# Minibinder design against a GntR family DNA-binding transcriptional regulator from Rhodobacterales

Target sequence: MTDTPKRHMKDQIYDIFLGRIQRGEIGPDVRLVDTAVAAEFNVSRMPVRDALMRLTHEGYLDSTTRGFTLPNLDTRQIREIFELRRLLEPRAAALATARLTENDLTRLRDAVARAEQTLETGEIETLFAASEDIRRTWIMAVPNKELRDTILRYMAQIQAVRMATLRDAEAHRTLVDLQRRLLQALEARDAAAVELLLLRYVLAGEDSFLRLHPPSADSDAS

Starting binder sequence: DDDDDDDDKKYIKKLRKLFKKFFKKVEKRLAKYQKSGSPKDFQKYFQAGRYAYYALQLIQRLEDGEDIDGIEDIIDRLEKALKD

Predicted structure:
């Protein structure tokens, strides 16, 4: 009946920016300013501010005195994210297994093939891109939207600290071997194997991170 | 030769160079953080990683055929950030 004209504007803006954040379209240098965004959408400031504040409360942005930015993380928060990954991602990948389409499996095969080629070429950028394609493909098949959104929120930040870990040849080979095995389990629709392999995948990445980022010694309060 | 895909290929080449330069910063700042253990050095390392990853994401979007509004301005801002 009374359908609603502009009652959804803040929700539309929220959905647009959530999508931009999840797809990595907001640059690390960008400061979102409500007046500039309002001009972009040709709307008033209030629905813009409402949407950006909601994103902030949900952990996608930080509010600063001059606008909204992508959040900074410290080493403690990064370690906490690795714990969250161990708890969430193995089960999420298992849940996604039955929902992968044939197009999804084709994308996974192509991405694993590109990752395998890096064992000969050494091209780190190709390895990162292929690994991102693998991860995003199964994440987007997760049926639980809240689980999917939670994983997507922290993934870009984890990738920012993982780049250096893949210069180690052993870590590189381990990653590609696990990606190959994961593809086989996904093709077989073997959710239990997927869960186990994803846990191994996360643990291998965490081990590589910890080797490069040792915890500070606490020698004070012994 | 003038119009179409040549601009995207030019942008991709620039972004690959930017990625490599940011990744060198990642390595340098990681080594400094490994010596100092300081939160300030970690943040500089983290920020370099975010820029390197952003460059890769832009390359992927261009390779997927996306028309990125303001890509020249984005590249200019990345070049400025590299001097930081």
């Amino acid at each position: 009946m009374t359908d609603t004209p502009k009652r959804h504007m803040k929700d539309q803006i929220y959905d647009i920016f959530l999508g931009r954040i999840q797809r990595g379209e907001i640059g690390p240098d960008v400061r979102l300013v409500d007046t500039a965004v309002a001009a972009e959408f040709n709307v008033s400031r209030m629905p813009v501010r409402d949407a950006l504040m909601r994103l902030t409360h949900e952990g996608y942005l930080d509010s600063t005195t001059r606008g909204f930015t992508l959040p900074n993380l410290d080493t403690r928060q990064i370690r906490e994210i690795f714990e969250l990954r161990r708890l969430l991602e193995p089960r999420a990948a298992a849940l996604a297994t039955a929902r992968l389409t044939e197009n999804d499996l084709t994308r996974l095969r192509d991405a694993v093939a590109r990752a395998e080629q890096t064992l000969e070429t050494g091209e780190i950028e190709t390895l990162f891109a292929a690994s991102e394609d693998i991860r995003r493909t199964w994440i987007m098949a997760v049926p639980n939207k809240e689980l999917r959104d939670t994983i997507l929120r922290y993934m870009a930040q984890i990738q920012a600290v993982r780049m250096a870990t893949l210069r180690d040849a052993e870590a590189h080979r381990t990653l590609v071997d696990l990606q190959r095995r994961l593809l086989q389990a996904l093709e077989a629709r073997d959710a239990a194997a997927v869960e186990l392999l994803l846990l191994r995948y996360v643990l291998a990445g965490e081990d590589s991170f910890l080797r490069l980022h040792p915890p500070s010694a606490d020698s004070d309060a012994s | 030769d003038d119009d179409d895909d040549d601009d995207d290929k030019k942008y991709i080449k620039k972004l690959r160079k930017l990625f490599k330069k940011f990744f060198k910063k990642v390595e340098k700042r990681l080594a400094k953080y490994q010596k100092s253990g300081s939160p300030k050095d970690f943040q500089k390392y983290f920020q370099a990683g975010r820029y390197a990853y952003y460059a890769l994401q832009l390359i992927q979007r261009l390779e997927d055929g996306e028309d990125i509004d303001g890509i020249e301005d984005i590249i200019d801002r990345l070049e400025k950030a590299l001097k930081d």

All structures and binding effects described here are computed, not measured.

## 1. Positions 47 and 53

The edits are Q to R at position 47 and Y to A at position 53, both in the binder's second helix. Q47 only grazes target P28 and N72, while Y53 hydrogen-bonds to target E132 and lies against A156, Q159 and M163.

The pair is predicted to improve binding and becomes the working design. R47 finds no lasting partner, and A53 keeps target Q159 and M163. Binder R16 gains contact with target E125, and binder F19 and F23 with I124. Removing the bulky ring may let the first helix settle differently, though neither edit is tested alone.

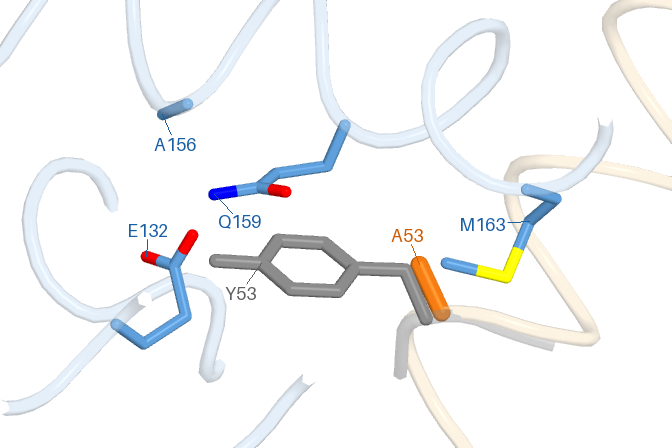
Y to A at binder position 53 beside target E132, A156, Q159 and M163, with the old side chain gray, the new one orange and target residues blue. Here and below, any dashes link polar atoms that lie close in one sampled model; some don't hold up in repeat predictions, and the text doesn't count them.

## 2. Positions 50 and 57

This trial changes R to A at position 50 and Q to T at position 57. R50 rests on target P28 and L70 and hydrogen-bonds to N72 and the P71 backbone. Q57 touches target F128.

Predicted affinity is about the same, so the working design stands. A50 retains only target P28, and T57 brushes R23 and G24. The arginine's hydrogen bonds seem to add little, perhaps because water serves those loop groups equally well.

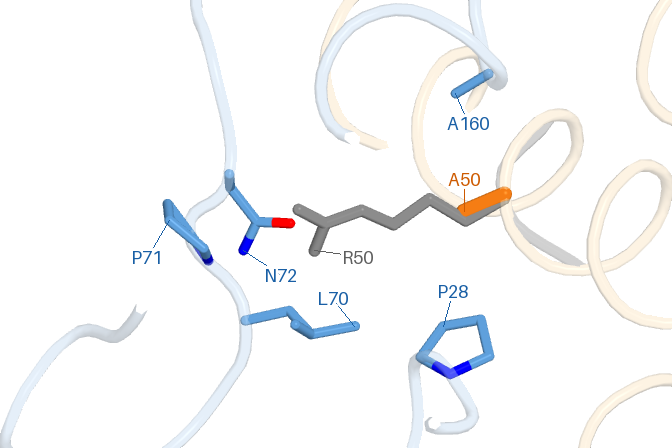
R to A at binder position 50, with target P28, L70, P71, N72 and A160.

## 3. Positions 16 and 66

The edits are R to K at position 16, in the first helix, and E to K at position 66, in a loop. R16 forms a salt bridge with target E125, and E66 sits near the like-charged target E25.

The calculation is essentially indifferent, and neither edit is kept. Neither lysine holds onto the target. Either these charge interactions matter little, or losing an attraction offsets relieving a repulsion.

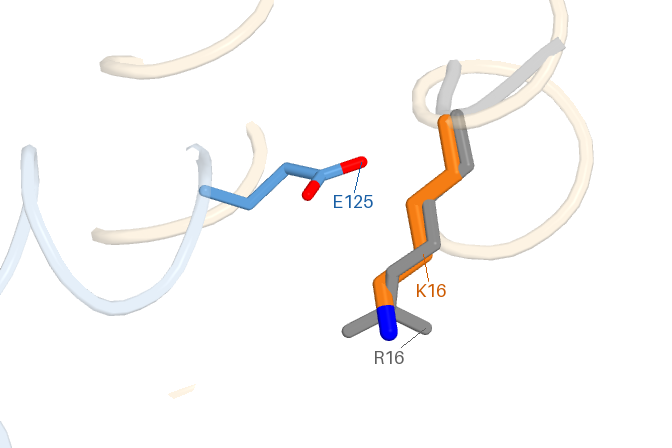
R to K at binder position 16, with target E125.

## 4. Positions 30 and 42

Here the edits are L to M at position 30, in the first helix, and F to G at position 42, in the second. L30 touches target H213, and F42 covers target D74, T75 and I78.

The pair is strongly disfavored by the calculation and is dropped. M30 shifts to target L212, while G42 loses the ring's contacts. Glycine uncovers that patch and tends to destabilize helices, making it the likelier cause, although methionine may contribute.

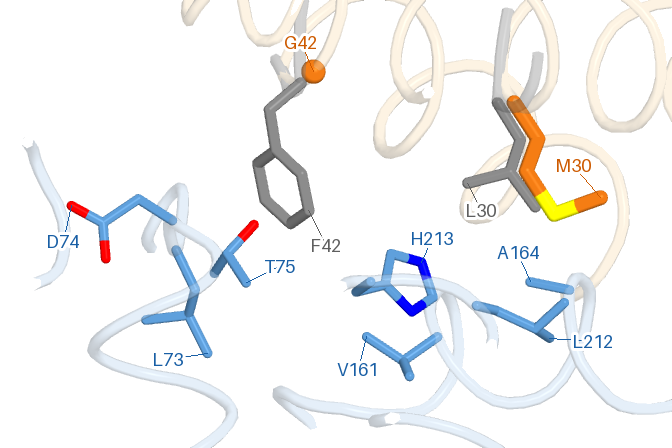
F to G at binder position 42 and L to M at position 30, with target L73, D74, T75, V161, A164, L212 and H213.

## 5. Positions 46 and 60

The trial makes F to M at position 46 and Q to A at position 60, both in the second helix. F46 sits among target L73, I78, A160 and V161. Q60 touches target A129 and hydrogen-bonds to D133.

The result is computed to be neutral, leaving the working design unchanged. M46 keeps the ring's partners except target L73, and A60 disengages. A flexible nonpolar side chain apparently serves this hydrophobic site adequately.

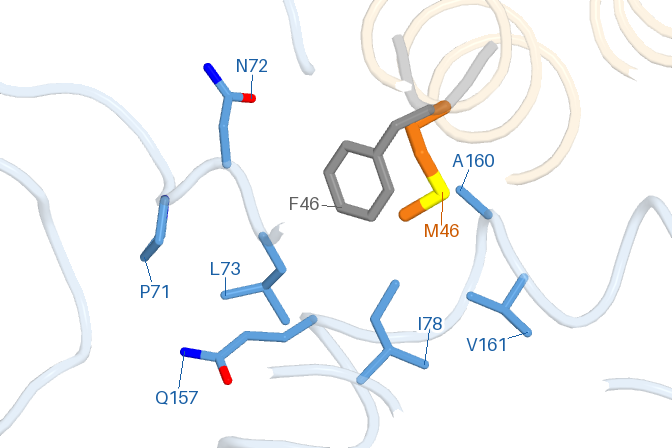
F to M at binder position 46, with target P71, N72, L73, I78, Q157, A160 and V161.

## 6. Positions 30 and 66

The edits are L to F at position 30 and E to L at position 66. L30 contacts target H213, while E66 lies close to target E25.

Predicted affinity is lower, and both are set aside. F30 moves onto target A164 and L212, and L66 has no stable partner. Farther along the first helix, binder R16 loses target E125 and binder F19 loses I124, suggesting that the larger ring shifts the helix.

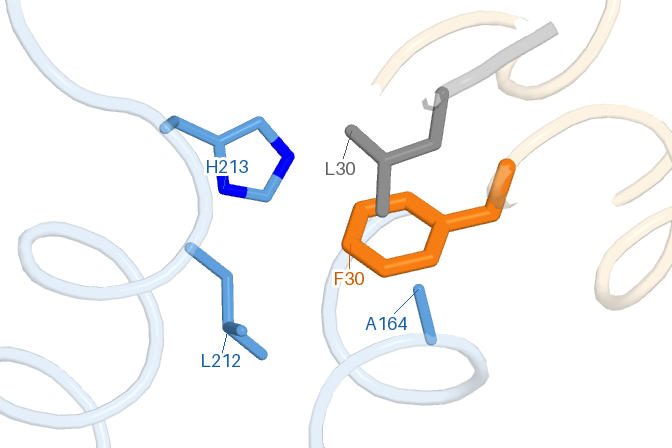
L to F at binder position 30, with target A164, L212 and H213.

## 7. Positions 27 and 30

Both edits are in the first helix: E to G at position 27 and L to Y at position 30. E27 skims target R167, and L30 leans on target H213.

This combination is predicted to impair binding and is not retained. G27 stays marginal. Y30 contacts target L212 and hydrogen-bonds to its backbone, while binder Q34 loses its own bond there. One hydrogen bond thus replaces another, and either the ring's bulk or a helix loosened by glycine could explain the cost.

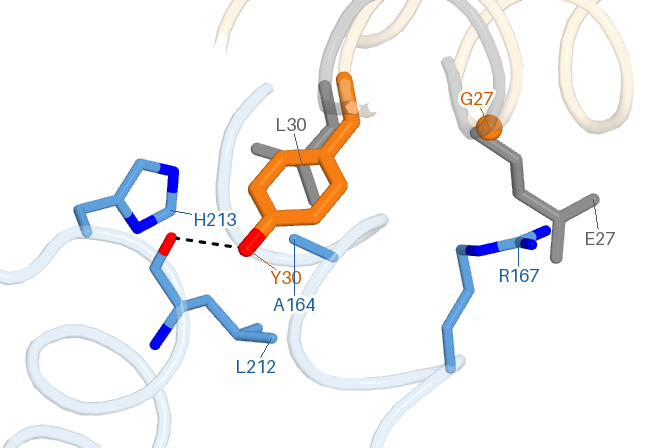
L to Y at binder position 30 and E to G at position 27, with target A164, R167, L212 and H213.

## 8. Positions 42 and 43

The edits are F to W at position 42 and Q to N at position 43. F42 lies over target D74, T75 and I78, and Q43 hydrogen-bonds to the backbone of target L73.

Predicted affinity hardly moves, so the working design stays. W42 keeps target D74 and T75, reaches V161, F209 and H213, and takes over the L73 bond as N43 lets go. The site seems to accept a larger aromatic, without net benefit in this pairing.

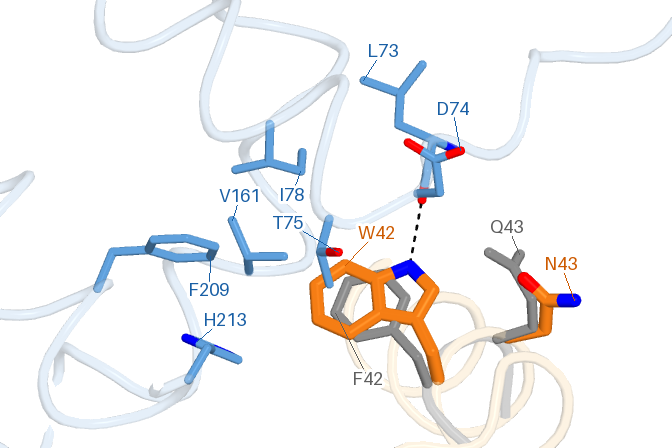
F to W at binder position 42 and Q to N at position 43, with target L73, D74, T75, I78, V161, F209 and H213.

## 9. Positions 50 and 61

This trial introduces R to G at position 50 and R to F at position 61. R50 spans target P28, L70, P71 and N72, and R61 forms a salt bridge with target E25.

The calculation shows no clear preference, and the edits are not adopted. G50 makes only glancing contact, while F61 rests against target R23 and E25. New polar contacts, including a salt bridge from binder E66 to target R23, may compensate. R50 again looks dispensable.

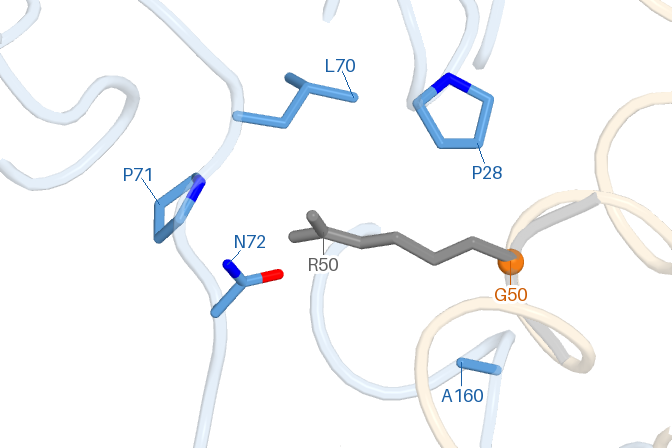
R to G at binder position 50, with target P28, L70, P71, N72 and A160.

## 10. Positions 27 and 57

The edits are E to Q at position 27 and Q to L at position 57. E27 is at the fringe of target R167, and Q57 meets target F128.

No appreciable change in binding is predicted, and the working design remains. Q27 lightly touches target M163 and R167, and L57 turns toward G24. Neither position appears to depend on its original chemistry.

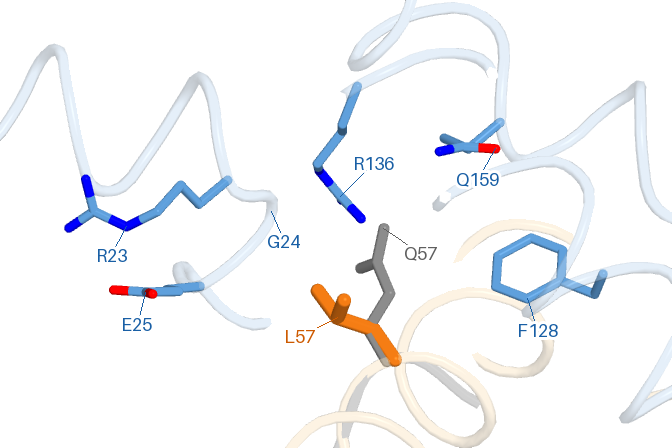
Q to L at binder position 57, with target R23, G24, E25, F128, R136 and Q159.

## 11. Positions 23 and 42

The trial combines F to V at position 23, in the first helix, with F to R at position 42. F23 contacts target I124, M163 and R167, and F42 contacts target D74, T75 and I78.

Predicted affinity is far lower, and the pair is discarded. V23 no longer reaches target I124. R42 keeps target D74 and gains a salt bridge to D218, but gives up T75 and I78. The charge pair probably cannot replace the lost nonpolar coverage, though each edit's share is unknown.

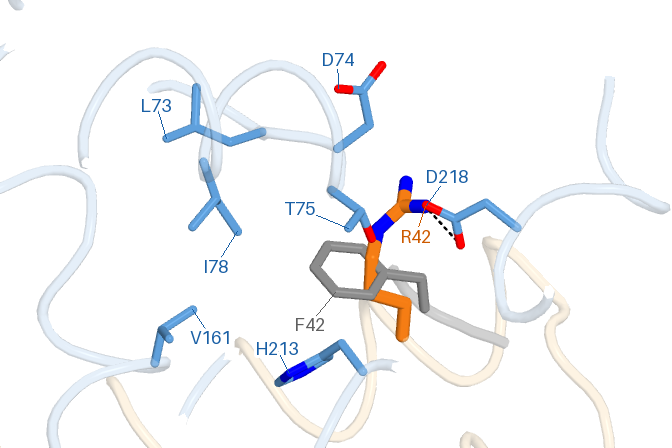
F to R at binder position 42, with target L73, D74, T75, I78, V161, H213 and D218.

## 12. Positions 51 and 54

The edits, both in the second helix, are Y to E at position 51 and Y to H at position 54. Y51 rests on target P28, and Y54 lies along the target loop from E25 to P28.

They are computed to be unfavorable and are left out. E51 keeps target P28 but brings negative charge near D29. H54 slides to target G24 and E25, hydrogen-bonding to the latter's backbone. Repulsion and reduced aromatic coverage of the loop are both plausible causes.

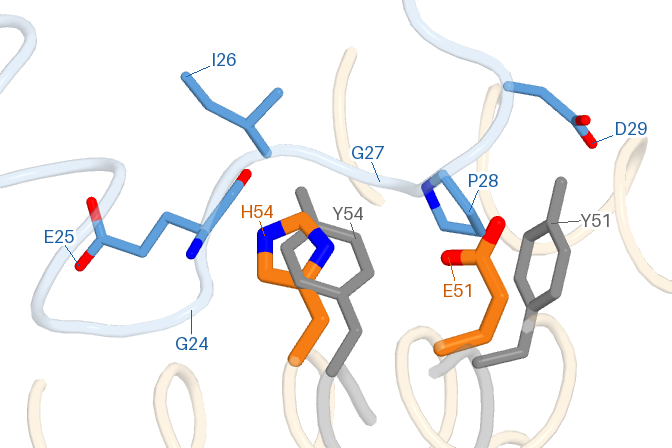
Y to H at binder position 54 and Y to E at position 51, with target G24, E25, I26, G27, P28 and D29.

## 13. Positions 42 and 66

Here the edits are F to N at position 42 and E to R at position 66. F42 sits against target D74, T75 and I78, and E66 neighbors target E25.

The calculation disfavors the pair, so the working design holds. N42 scarcely reaches target D74 and T75, and R66 finds no regular partner. Together with the glycine, arginine and tryptophan trials, this suggests that position 42 needs a large hydrophobic face.

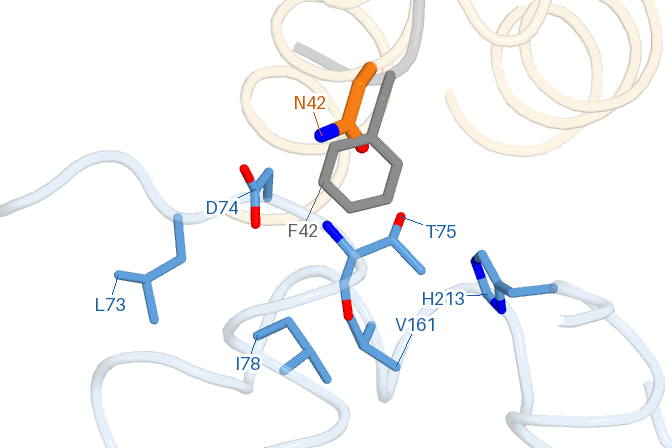
F to N at binder position 42, with target L73, D74, T75, I78, V161 and H213.

## 14. Positions 49 and 51

The edits are G to L at position 49 and Y to W at position 51. G49, in the second helix, faces target A160 and M163 with little contact. Y51 touches target P28.

The changes are predicted to impair binding and are not carried forward. L49 presses against target A160, M163 and A164, and W51 covers P28 and D29. However, binder F19, F23 and Y45 lose target E125, I124 and V161, respectively. Leucine may act as a wedge, although tryptophan's role is not isolated.

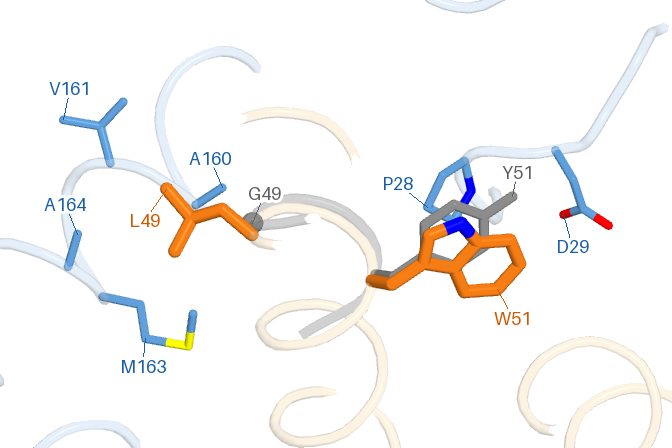
G to L at binder position 49 and Y to W at position 51, with target P28, D29, A160, V161, M163 and A164.

## 15. Positions 16 and 56

This trial makes R to K at position 16 and L to A at position 56. R16 pairs with target E125, and L56, in the second helix, contacts target E125, F128 and M163.

The pair is favored by the calculation and joins the working design. K16 forms a salt bridge with target E123, while A56 keeps E125 and F128. Binder F19 gains target M163, binder V26 gains A164, and binder A53 trades M163 for F128. Trimming the leucine may allow a closer fit. K16 brought no gain with a different partner edit in trial 3, but its new salt bridge could help here.

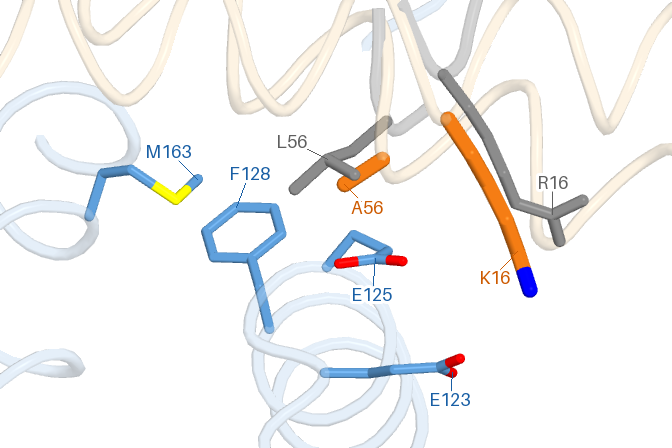
L to A at binder position 56 and R to K at position 16, with target E123, E125, F128 and M163.

## 16. Positions 27 and 50

The edits are E to D at position 27 and R to I at position 50. E27 now forms a salt bridge with target R167. R50 touches target P28, L70 and A160 and hydrogen-bonds to the P71 backbone.

Predicted affinity is lower, so neither is kept. D27 preserves the salt bridge, and I50 retains only target P28. Since alanine and glycine were tolerated at position 50 earlier, lost contacts explain this poorly. Branched isoleucine may fit awkwardly, or aspartate may weaken the helix.

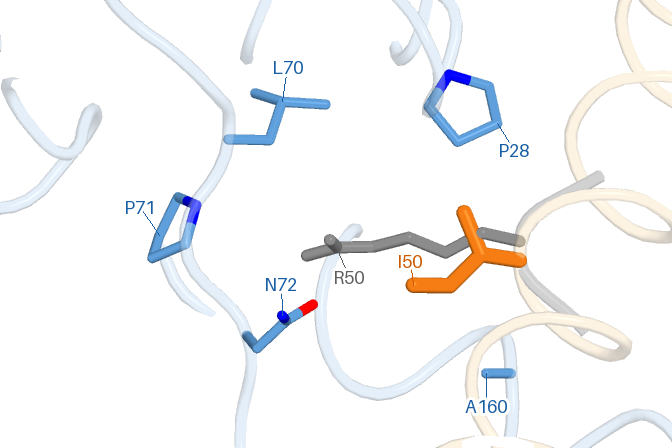
R to I at binder position 50, with target P28, L70, P71, N72 and A160.

## 17. Positions 46 and 54

The trial pairs F to Y at position 46 with Y to F at position 54. F46 nestles among target L73, I78, A160 and V161, and Y54 covers target E25, G27 and P28.

The effect is computed to be about neutral, and the working design is retained. Y46 adds target N72 and a hydrogen bond to the Q157 backbone, while F54 adds I26. Both rings keep their earlier partners, which suggests that the hydroxyl groups matter little.

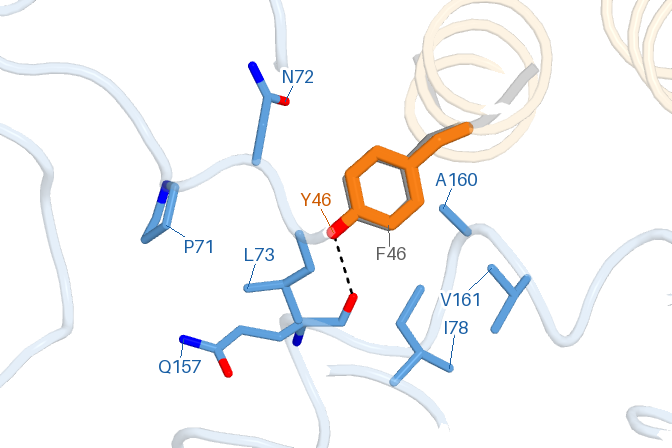
F to Y at binder position 46, with target P71, N72, L73, I78, Q157, A160 and V161.

## 18. Positions 27 and 51

The edits are E to Q at position 27 and Y to F at position 51. E27 is salt-bridged to target R167, and Y51 lies on target P28 and D29.

Predicted affinity is essentially unchanged, and the edits are not taken up. Q27 hydrogen-bonds to target R167, and F51 keeps the tyrosine's partners. Neither the charge nor the hydroxyl appears necessary.

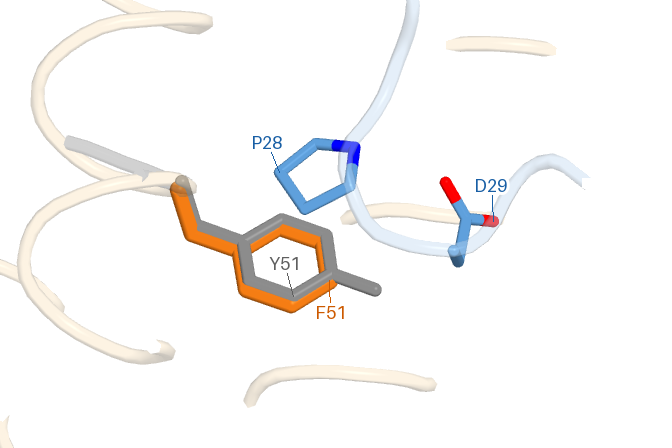
Y to F at binder position 51, with target P28 and D29.

## The resulting design

The best design is the working design from trial 15. It carries R to K at position 16, Q to R at position 47, Y to A at position 53 and L to A at position 56. Its interface is modelled with confidence, and its predicted affinity is higher than the starting binder's.

Final binder sequence: DDDDDDDDKKYIKKLKKLFKKFFKKVEKRLAKYQKSGSPKDFQKYFRAGRYAAYAAQLIQRLEDGEDIDGIEDIIDRLEKALKD

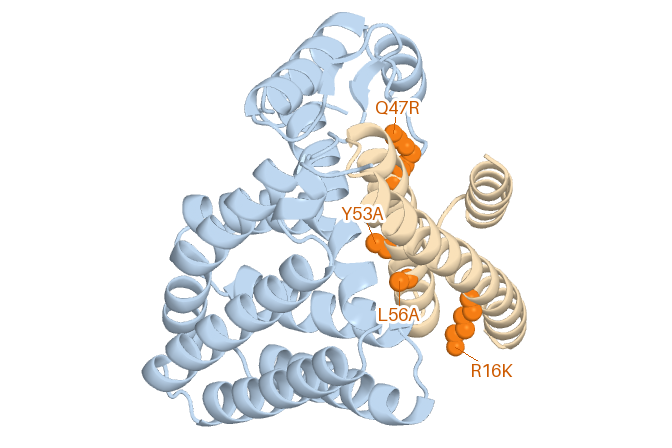
The whole final complex, with the target pale blue, the binder pale orange and side chains that differ from the start as orange spheres.

## What the predictions favor for this target

The predictions favor hydrophobic coverage from the binder's first two helices, with the caveat that every trial changes a pair of residues. The clearest preference is for an aromatic, F or W, at binder position 42, over target D74 and T75. Binder position 46 accepts F, Y or M against target I78, A160 and V161, and positions 51 and 54 suit F or Y along the target loop around P28. Binder F19 and F23 cover target I124 and M163, and binder L30 and Y45 meet H213. These are worth preserving, though F19 and Y45 are untested.

Near target F128 and M163, smaller side chains appear preferable: both favored trials introduce alanine, at binder position 53 or 56. The polar contacts of binder positions 27, 50, 57, 60 and 61 look more negotiable, and extra hydrogen bonds or salt bridges do not reliably raise predicted affinity.

Disfavored combinations point to avoiding glycine or polar side chains at binder position 42, a smaller residue at 23, aromatics at 30, added bulk at 49, and an acid at 51 beside target D29.